# Reading an interface: a minibinder for an EspG family protein

Target, an ESAT-6 secretion system EspG family protein from Thermomonosporaceae: MPRLPVLLEPTVHPMTDSPRDRVATYLARQRALYVPSVITEAGELLADLLAVAERHGVPPTAEAAGWLVTAAAESVSERHGRRPEPERTAAQARPLIDALTSECVRRGLTTAPARHGGGWDVAVEPVPGGRTWGPARTGLVVRIYADADWHVMVDQRRTRTFTIYAPATPAGAIEVAALLDDIMRGHATNPFADRPI

Starting binder, 89 residues: MRLFEVPQAILARGPEGARERIRELLEDVPEEEREELEEEAFDRLEAAARAILRLLRIVREEEPELWRRHRDFFERMERKARAIIRARR

The predicted pose of the binder on its target:
């Protein structure tokens, strides 16, 4: 095994990481997570746009492409009821919470209703021995709001939250559960990483 | 495309928010370099905004079916790109 952790690659932040690289990383980053179905639909739109760009000899820059990816994912997410009108009722939330809970349990996650959640949320415990990122180490509460997308609350004071963009359907809830599984096992990008962990 | 490779869209929230975040990222940079890097970041944002507007104009003029299919998306992107360009003035 190598003496130096060359195989560990220091998360692409070597001691020579320049301020310019930090800004570029920020411009490319999200404080939200998107589930695969949202990315797939956004990718189809982007493929059409990239075909147009190529036919006309105007390929986008890397920054413009990143912007287009993010904007497409946000647009797809908005079509899936990011802000329902009228607001979601408890009866409409119930199948979403049930689907999320069932899929979390199927994946071996330990879940419970959160205290005072009113049936709108699921508390998810860390995986024993898993490598979750720091804010999620004590567990998560995932909620769907009457007027918003899925939100994850990651600390005991609920001061750290992030949005998961996913369809407000049972199938979307299944994708949310898969993302939570990745988070609890340390595979998901930390959405609070304005600075390296 | 992986979920975690989606670029951060802080820029779509407005130029003032992006300016604040870029300054936070550069807090530990020597003062003499900080303004240059901020300007470079906004030059890149403006160039990206102009590239987006050029592509969207082509779609509107040459691909009307594609435009119609995603009209809300394209109009939102136009507004966001124009806001970045206005903020440079």
């Amino acid at each position: 095994m190598p003496r130096l952790p060359v195989l560990l690659e220091p998360t692409v932040h070597p001691m020579t990481d320049s301020p310019r690289d930090r800004v570029a990383t920020y411009l490319a980053r999200q404080r939200a997570l998107y589930v695969p179905s949202v990315i797939t639909e956004a990718g189809e739109l982007l493929a059409d746009l990239l075909a147009v760009a190529e036919r006309h000899g105007v390929p986008p820059t890397a920054e413009a492409a990143g912007w287009l990816v993010t904007a497409a994912a946000e647009s797809v997410s908005e079509r899936h009821g990011r802000r329902p009108e009228p607001e979601r009722t408890a009866a409409q939330a119930r199948p979403l919470i049930d689907a999320l809970t069932s899929e979390c349990v199927r994946r071996g996650l330990t879940t419970a209703p959160a205290r005072h959640g009113g049936g709108w949320d699921v508390a998810v415990e860390p995986v024993p021995g898993g490598r979750t990122w720091g804010p999620a180490r004590t567990g998560l509460v995932v909620r769907i709001y009457a007027d918003a997308d899925w939100h994850v609350m990651v600390d005991q004071r609920r001061t750290r939250t992030f949005t998961i963009y996913a369809p407000a359907t049972p199938a979307g809830a299944i994708e949310v559960a898969a993302l939570l599984d990745d988070i609890m096992r340390g595979h998901a990008t930390n959405p609070f990483a304005d600075r390296p962990i | 495309m992986r979920l975690f490779e989606v670029p951060q869209a802080i820029l779509a929230r407005g130029p003032e928010g992006a300016r604040e975040r870029i300054r936070e990222l550069l807090e530990d940079v020597p003062e003499e370099e900080r303004e240059e890097l901020e300007e470079e970041a906004f030059d890149r944002l403006e160039a990206a905004a102009r590239a987006i507007l050029r592509l969207l104009r082509i779609v509107r003029e040459e691909e009307p079916e594609l435009w119609r299919r995603h009209r809300d998306f394209f109009e939102r992107m136009e507004r966001k790109a124009r806001a970045i360009i206005r903020a440079r003035r």

The site is mostly helical. The target offers hydrophobic L45, L49, V52, A53, A64, W67, L68 and A71, polar D48, R55, H56, E63, E74, S75 and E78, and a loop carrying V58, P60 and T61. The starting binder meets it with helices 3 and 4, while helices 1 and 2 reach target residues nearer the N-terminus.

Structures and binding changes alike are computational predictions, with no measurement to confirm them. Each candidate mutates the current lead, initially the starting binder, and is compared with it.

## 1. F4Y

What does an added hydroxyl do in helix 1?

Result: The rank is essentially unchanged. Binder F4 only grazes target L33, and in a shifted pose tyrosine grazes target R29 and Q30. Neither ring appears to contribute much.

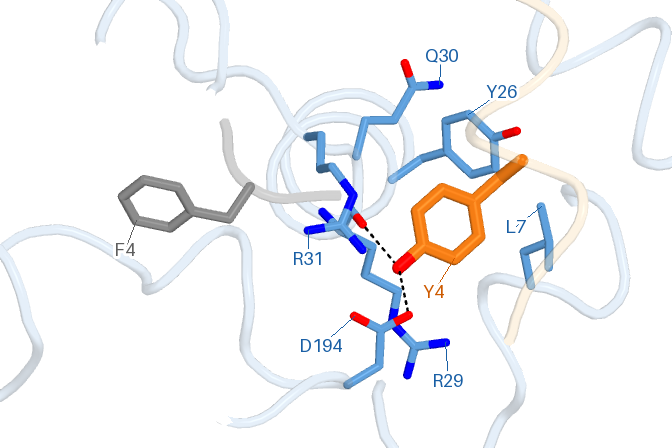
F4Y near target Y26, R29 and Q30, with the old binder overlaid on the new pose (old side chain gray, new orange, target blue). Throughout, dashed lines are the polar contacts of just the one model drawn; the description keeps to bonds found in a majority of the models.

## 2. F4R

And a positive charge at the same position?

Result: F4R is predicted to be tolerated, without improvement. Arginine finds no lasting partner, though the pose shifts and binder R76 pairs with target E74. The phenylalanine seems dispensable.

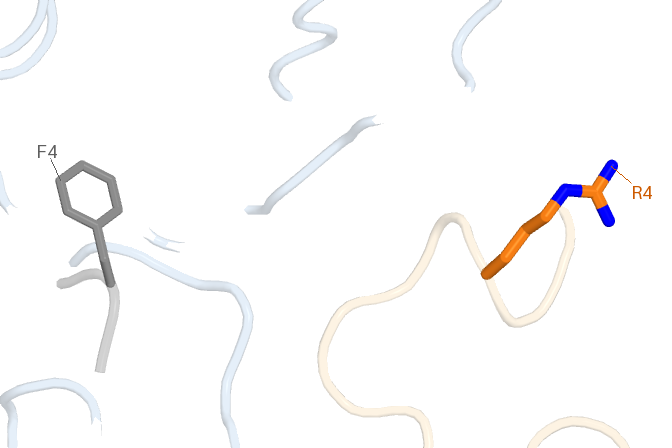
F4R in overlay, with no target residue near enough to draw.

## 3. L26Y/E40Q/L55R/E62D

How do these changes across helices 2 and 3 fare?

Result: The candidate ranks lower. In a different pose, binder position 26 loses target P19 and V23, and position 40 loses its salt bridge to target R20. Arginine at 55 gives up leucine's packing against target A53, while binder D62 still meets target H56. Any of these losses could contribute.

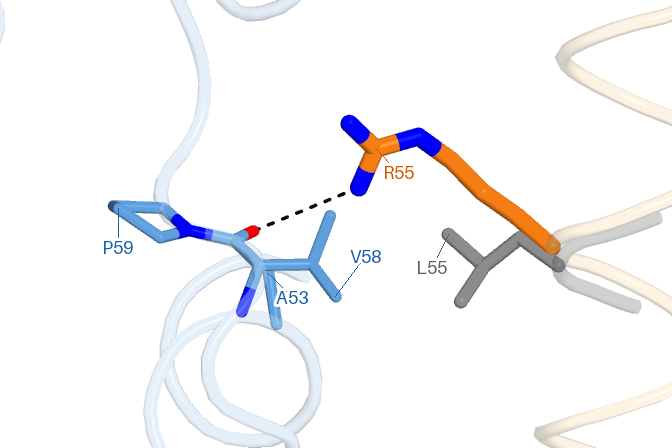
L55R in overlay, beside target A53, V58 and P59.

## 4. I58V

Does removing one carbon in helix 3 matter?

Result: The modelled interaction gets stronger, and this becomes the current lead. Valine touches target H56 and V58 just as isoleucine does, so the contacts do not explain the gain. The pose shifts, perhaps because the shorter side chain seats more easily.

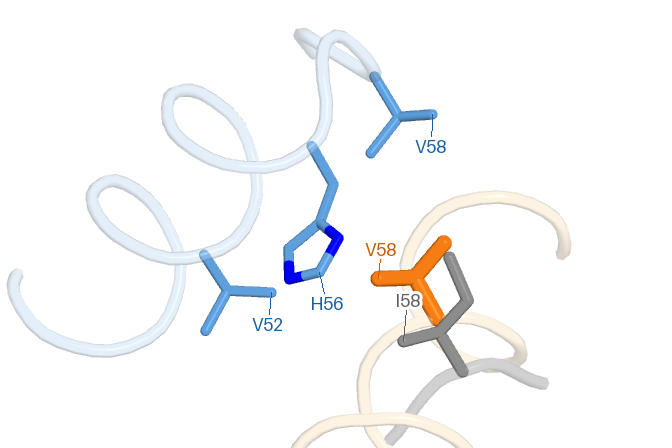
I58V among target V52, H56 and V58.

## 5. F4M/P7V/G17N/R44I

What follows from mutating helix 1, a loop and helix 3 together?

Result: The candidate ranks higher and becomes the current lead, retaining I58V. Binder M4, previously a phenylalanine out of contact, now lies against target E63, which binder V7 brushes; binder N17 has no partner. Position 44 moves from target A24 and L27 to E63 too.

Binder L55 gains target V52 and binder F73 gains target L49, while contacts with target P19 and R20 disappear. Packing on the main site may outweigh those losses, but no single mutation can be credited.

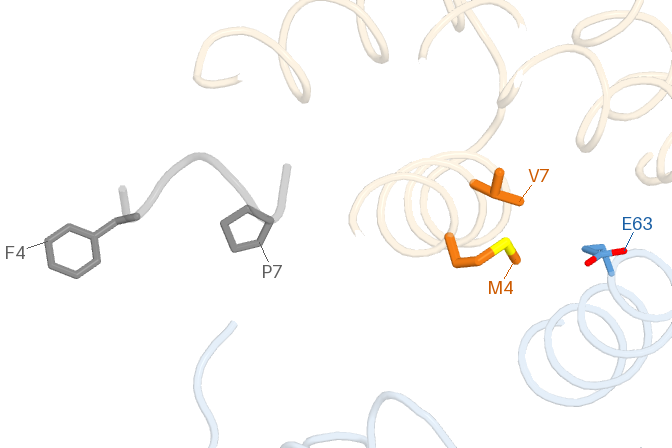
F4M and P7V in overlay, near target E63.

## 6. L66A

What happens when a helix 4 leucine shrinks to alanine?

Result: It ranks far worse. Alanine still touches target D48, but the pose shifts and binder F73 leaves target L49. Leucine's bulk may help position helix 4.

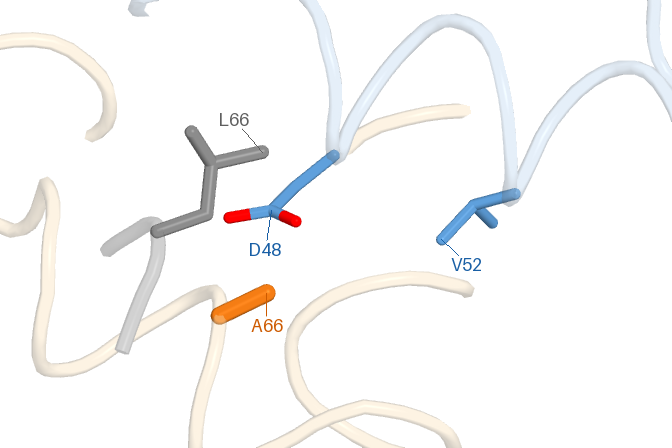
L66A beside target D48 and V52.

## 7. V58I/K80Q/A81Y/I84M

What if isoleucine returns at 58 alongside changes in helix 4?

Result: The modelled interaction gets weaker. Binder I58 keeps target H56 and V58. Binder Y81 and M84 both contact target W67, but binder Q80 and M77 lose it. Undoing the favorable I58V is a plausible contributor, though not isolated here.

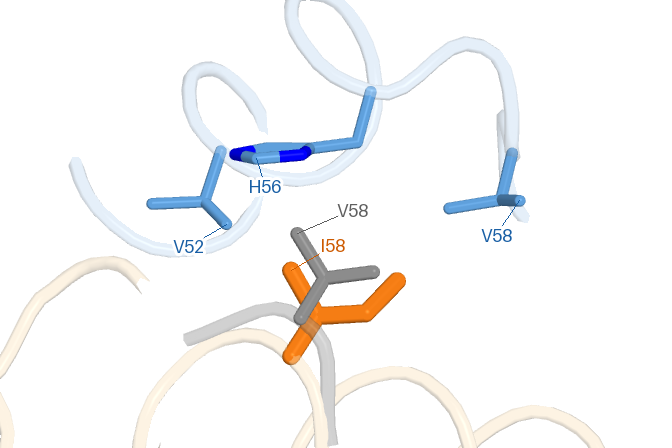
V58I with target V52, H56 and V58.

## 8. L11K/A12R/E62K/R76K

How does the binder respond to more positive charge?

Result: This candidate ranks worse. Binder K11 keeps target W67 and adds a salt bridge to target E63, while binder R12 loses alanine's faint contact with target E74. Binder K62 and K76 retain target H56 and E78, respectively. The new bridge may not repay packing lost at binder M4 and F73.

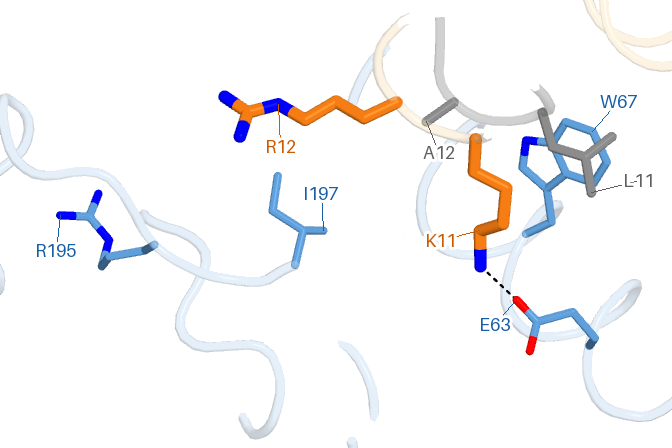
L11K and A12R with target E63, W67, R195 and I197.

## 9. K80H

What does histidine do in place of a helix 4 lysine?

Result: K80H is predicted to be damaging. Both side chains touch target W67, but binder F73 loses target L49 and binder L55 trades target V52 for L49. Lysine's long, flexible, positive side chain may suit the tryptophan ring better.

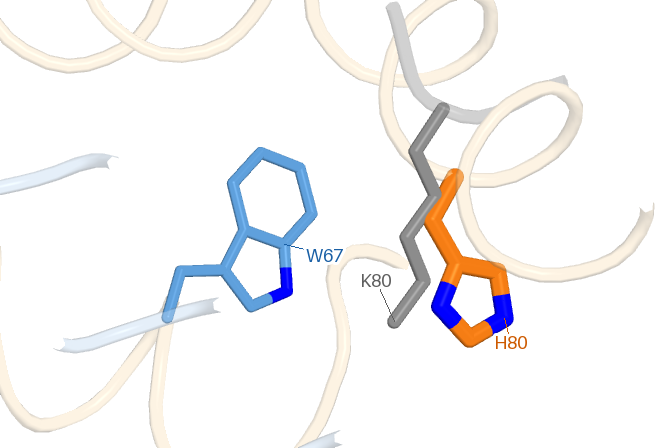
K80H next to target W67.

## 10. A48G

What is one methyl group worth in helix 3?

Result: The modelled interaction gets much weaker. Binder A48 rests against target E63 and A64, whereas glycine only skims them and T61 as the pose shifts. Lost packing and glycine's poor helix propensity could both matter.

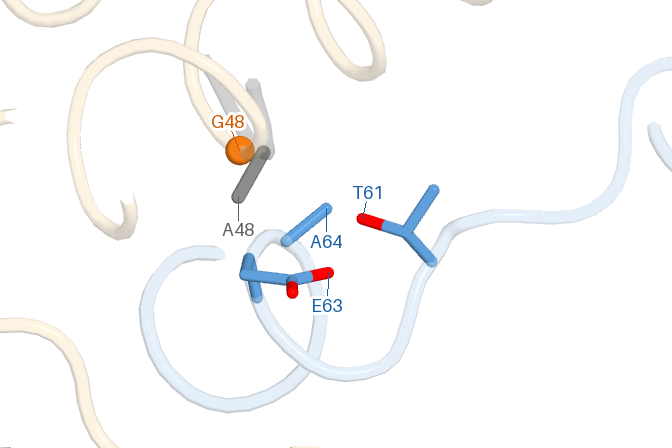
A48G in overlay, near target T61, E63 and A64.

## 11. E35R/I52L/V58A/M77I

How does a charge reversal fare with reshaped hydrophobic side chains?

Result: The candidate ranks far lower. Binder position 35 stays out of contact. The others each shed a target partner: position 52 loses A64, position 58 loses V58, and position 77 loses W67. Shape probably matters as well as hydrophobicity, though the effects cannot be separated.

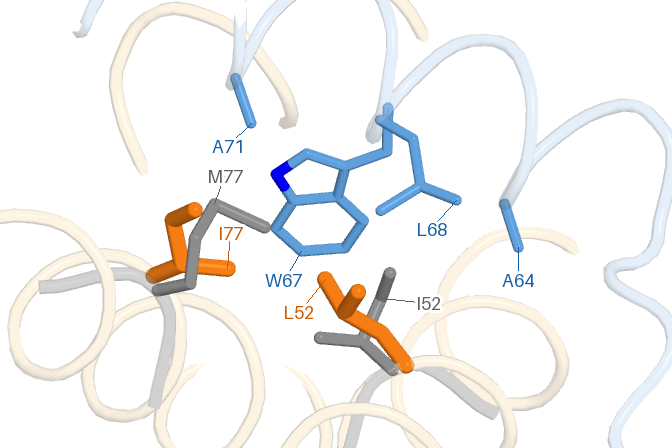
I52L and M77I against target A64, W67, L68 and A71.

## 12. L11V/E62S/D72K/F73V

What comes of shortening three side chains and reversing a charge?

Result: The rank stays about level, and the current lead stands. Binder V11 keeps target W67, binder S62 loosens from target H56, and position 72 remains unengaged. Binder V73 retains target A71 and S75 but loses L45 and L49, and binder R69 loses its bridge to target D48.

New helix 1 contacts with target L8, E63 and G66 may compensate. Losing the contact between binder F73 and target L49 therefore need not lower the rank.

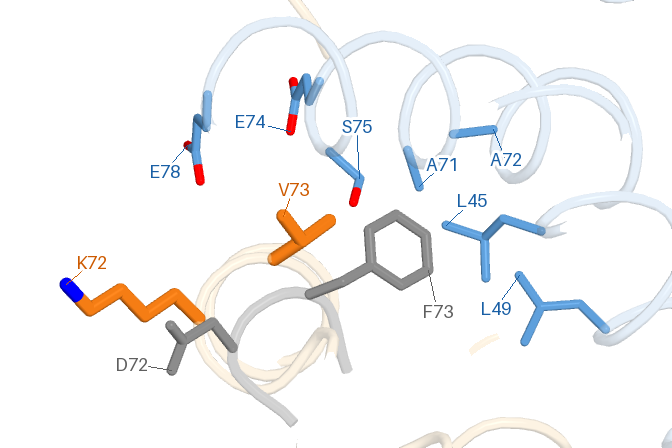
F73V and D72K near target L45, L49, A71 and S75.

## 13. A51L

What does a larger side chain do at 51 in helix 3?

Result: It ranks lower. Leucine presses on target P60 and T61, which alanine only brushes, but binder V58 loses target V58 and binder L55 moves from target V52 to L49. The bulk may nudge helix 3 away from the loop.

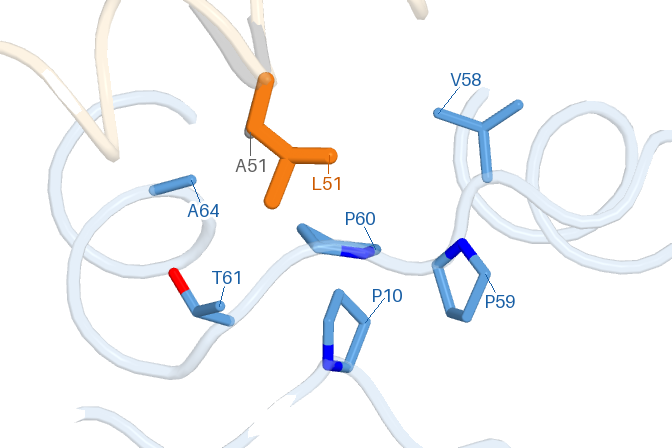
A51L in overlay, by target V58, P60, T61 and A64.

## 14. L55H

How does a polar ring behave at 55 in helix 3?

Result: L55H is predicted to be severely damaging. Leucine sits against target V52 and A53; with histidine, the binder cannot be placed reliably, so its contacts are unknown. This nonpolar patch probably needs a hydrophobic partner, consistent with the lower rank of the candidate containing L55R.

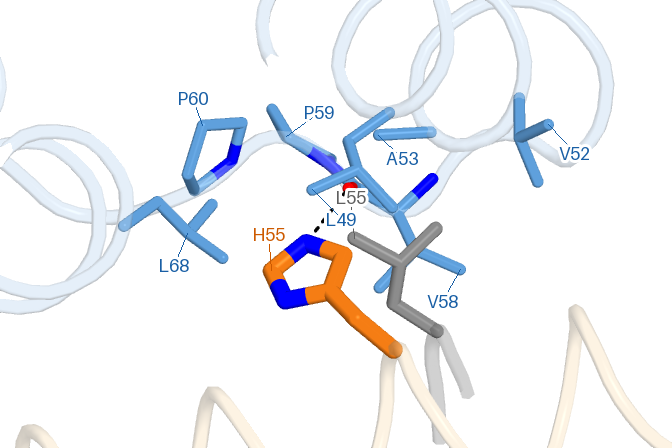
L55H among target L49, V52, A53 and L68.

## 15. R54H/E62D/E63D/K80E

What happens when charged residues from helix 3 to helix 4 are exchanged?

Result: The modelled interaction weakens. Binder H54 meets target V58 more fully. Binder D62 takes over the salt bridge to target R55 that position 63 loses, and hydrogen-bonds to target H56; binder E80 hydrogen-bonds to target W67. Yet binder V58 loses target V58 and binder L55 loses target V52, suggesting that polar gains do not offset disturbed packing.

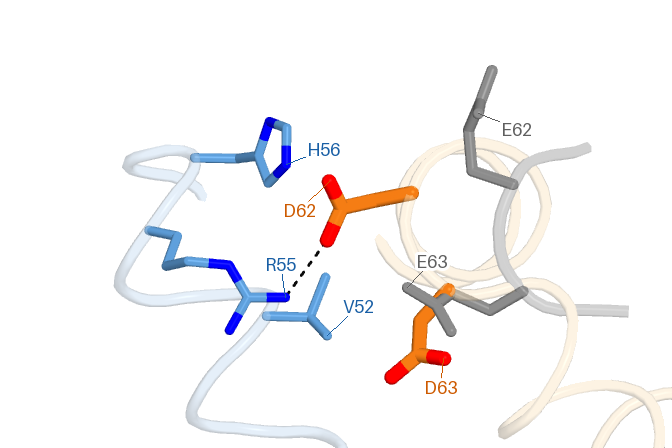
E62D and E63D facing target V52, R55 and H56.

## 16. A49L

What about leucine at 49 in helix 3?

Result: The candidate ranks much worse. Leucine contacts target W67 more fully than alanine does, but the pose shifts, and binder I84 loses that tryptophan while binder F73 loses target L49. The added bulk may crowd its neighbors.

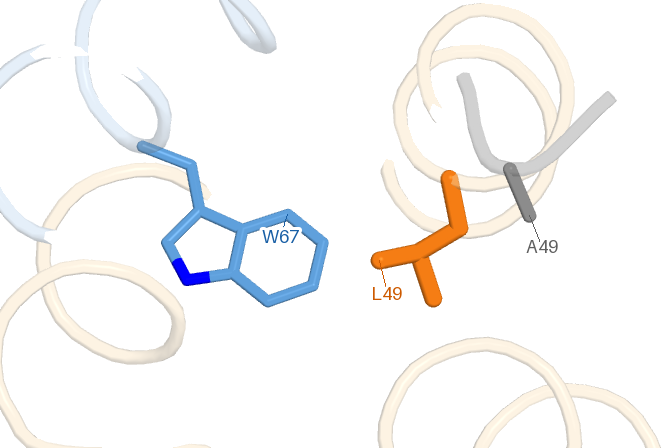
A49L beside target W67.

## 17. A48F

How does an aromatic ring fare at 48?

Result: The modelled interaction gets far weaker. Phenylalanine keeps target E63 and reaches W67 but loses A64. Binder I52 also loses target A64, and binder M4 and I44 leave target E63. Taken with A48G, this suggests a space sized for a methyl group.

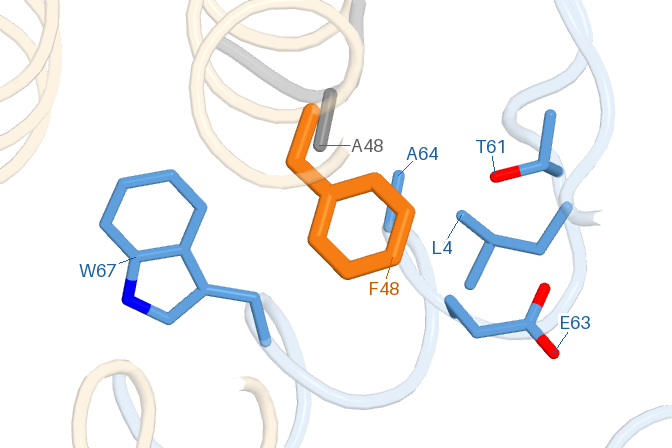
A48F with target T61, E63, A64 and W67.

## What this target wants

The best design is candidate 5, carrying F4M/P7V/G17N/R44I/I58V. It ranks far higher than the start, and its interface is confidently predicted.

Final binder: MRLMEVVQAILARGPENARERIRELLEDVPEEEREELEEEAFDILEAAARAILRLLRVVREEEPELWRRHRDFFERMERKARAIIRARR

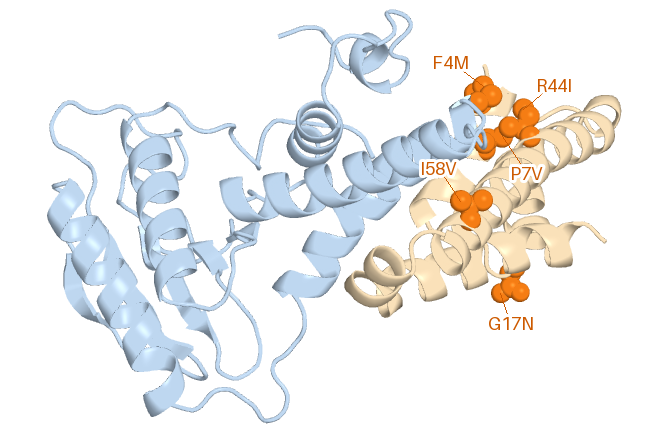
The final complex, target pale blue and binder pale orange, with mutated side chains as orange spheres.

The predictions favor a close-fitting helix 3: alanine at binder positions 48, 49 and 51, leucine at 55 against target V52 and A53, and valine at 58 against target H56 and V58. Binder I52 covers target A64, W67 and L68, and binder M4 and I44 lie against target E63, though their individual value is unresolved.

In helix 4, they favor leucine at 66 and lysine at 80, with binder K80 joining L11, M77 and I84 around target W67. Binder F73 covers target L45, L49, A71 and S75, but valine is tolerated there in one combination. Salt bridges link binder E63, R69 and R76 to target R55, D48 and E78, respectively.

The predictions disfavor enlarging the helix 3 alanines, glycine at 48, a polar residue at 55, trimming binder L66, and adding polar bonds at the expense of existing packing.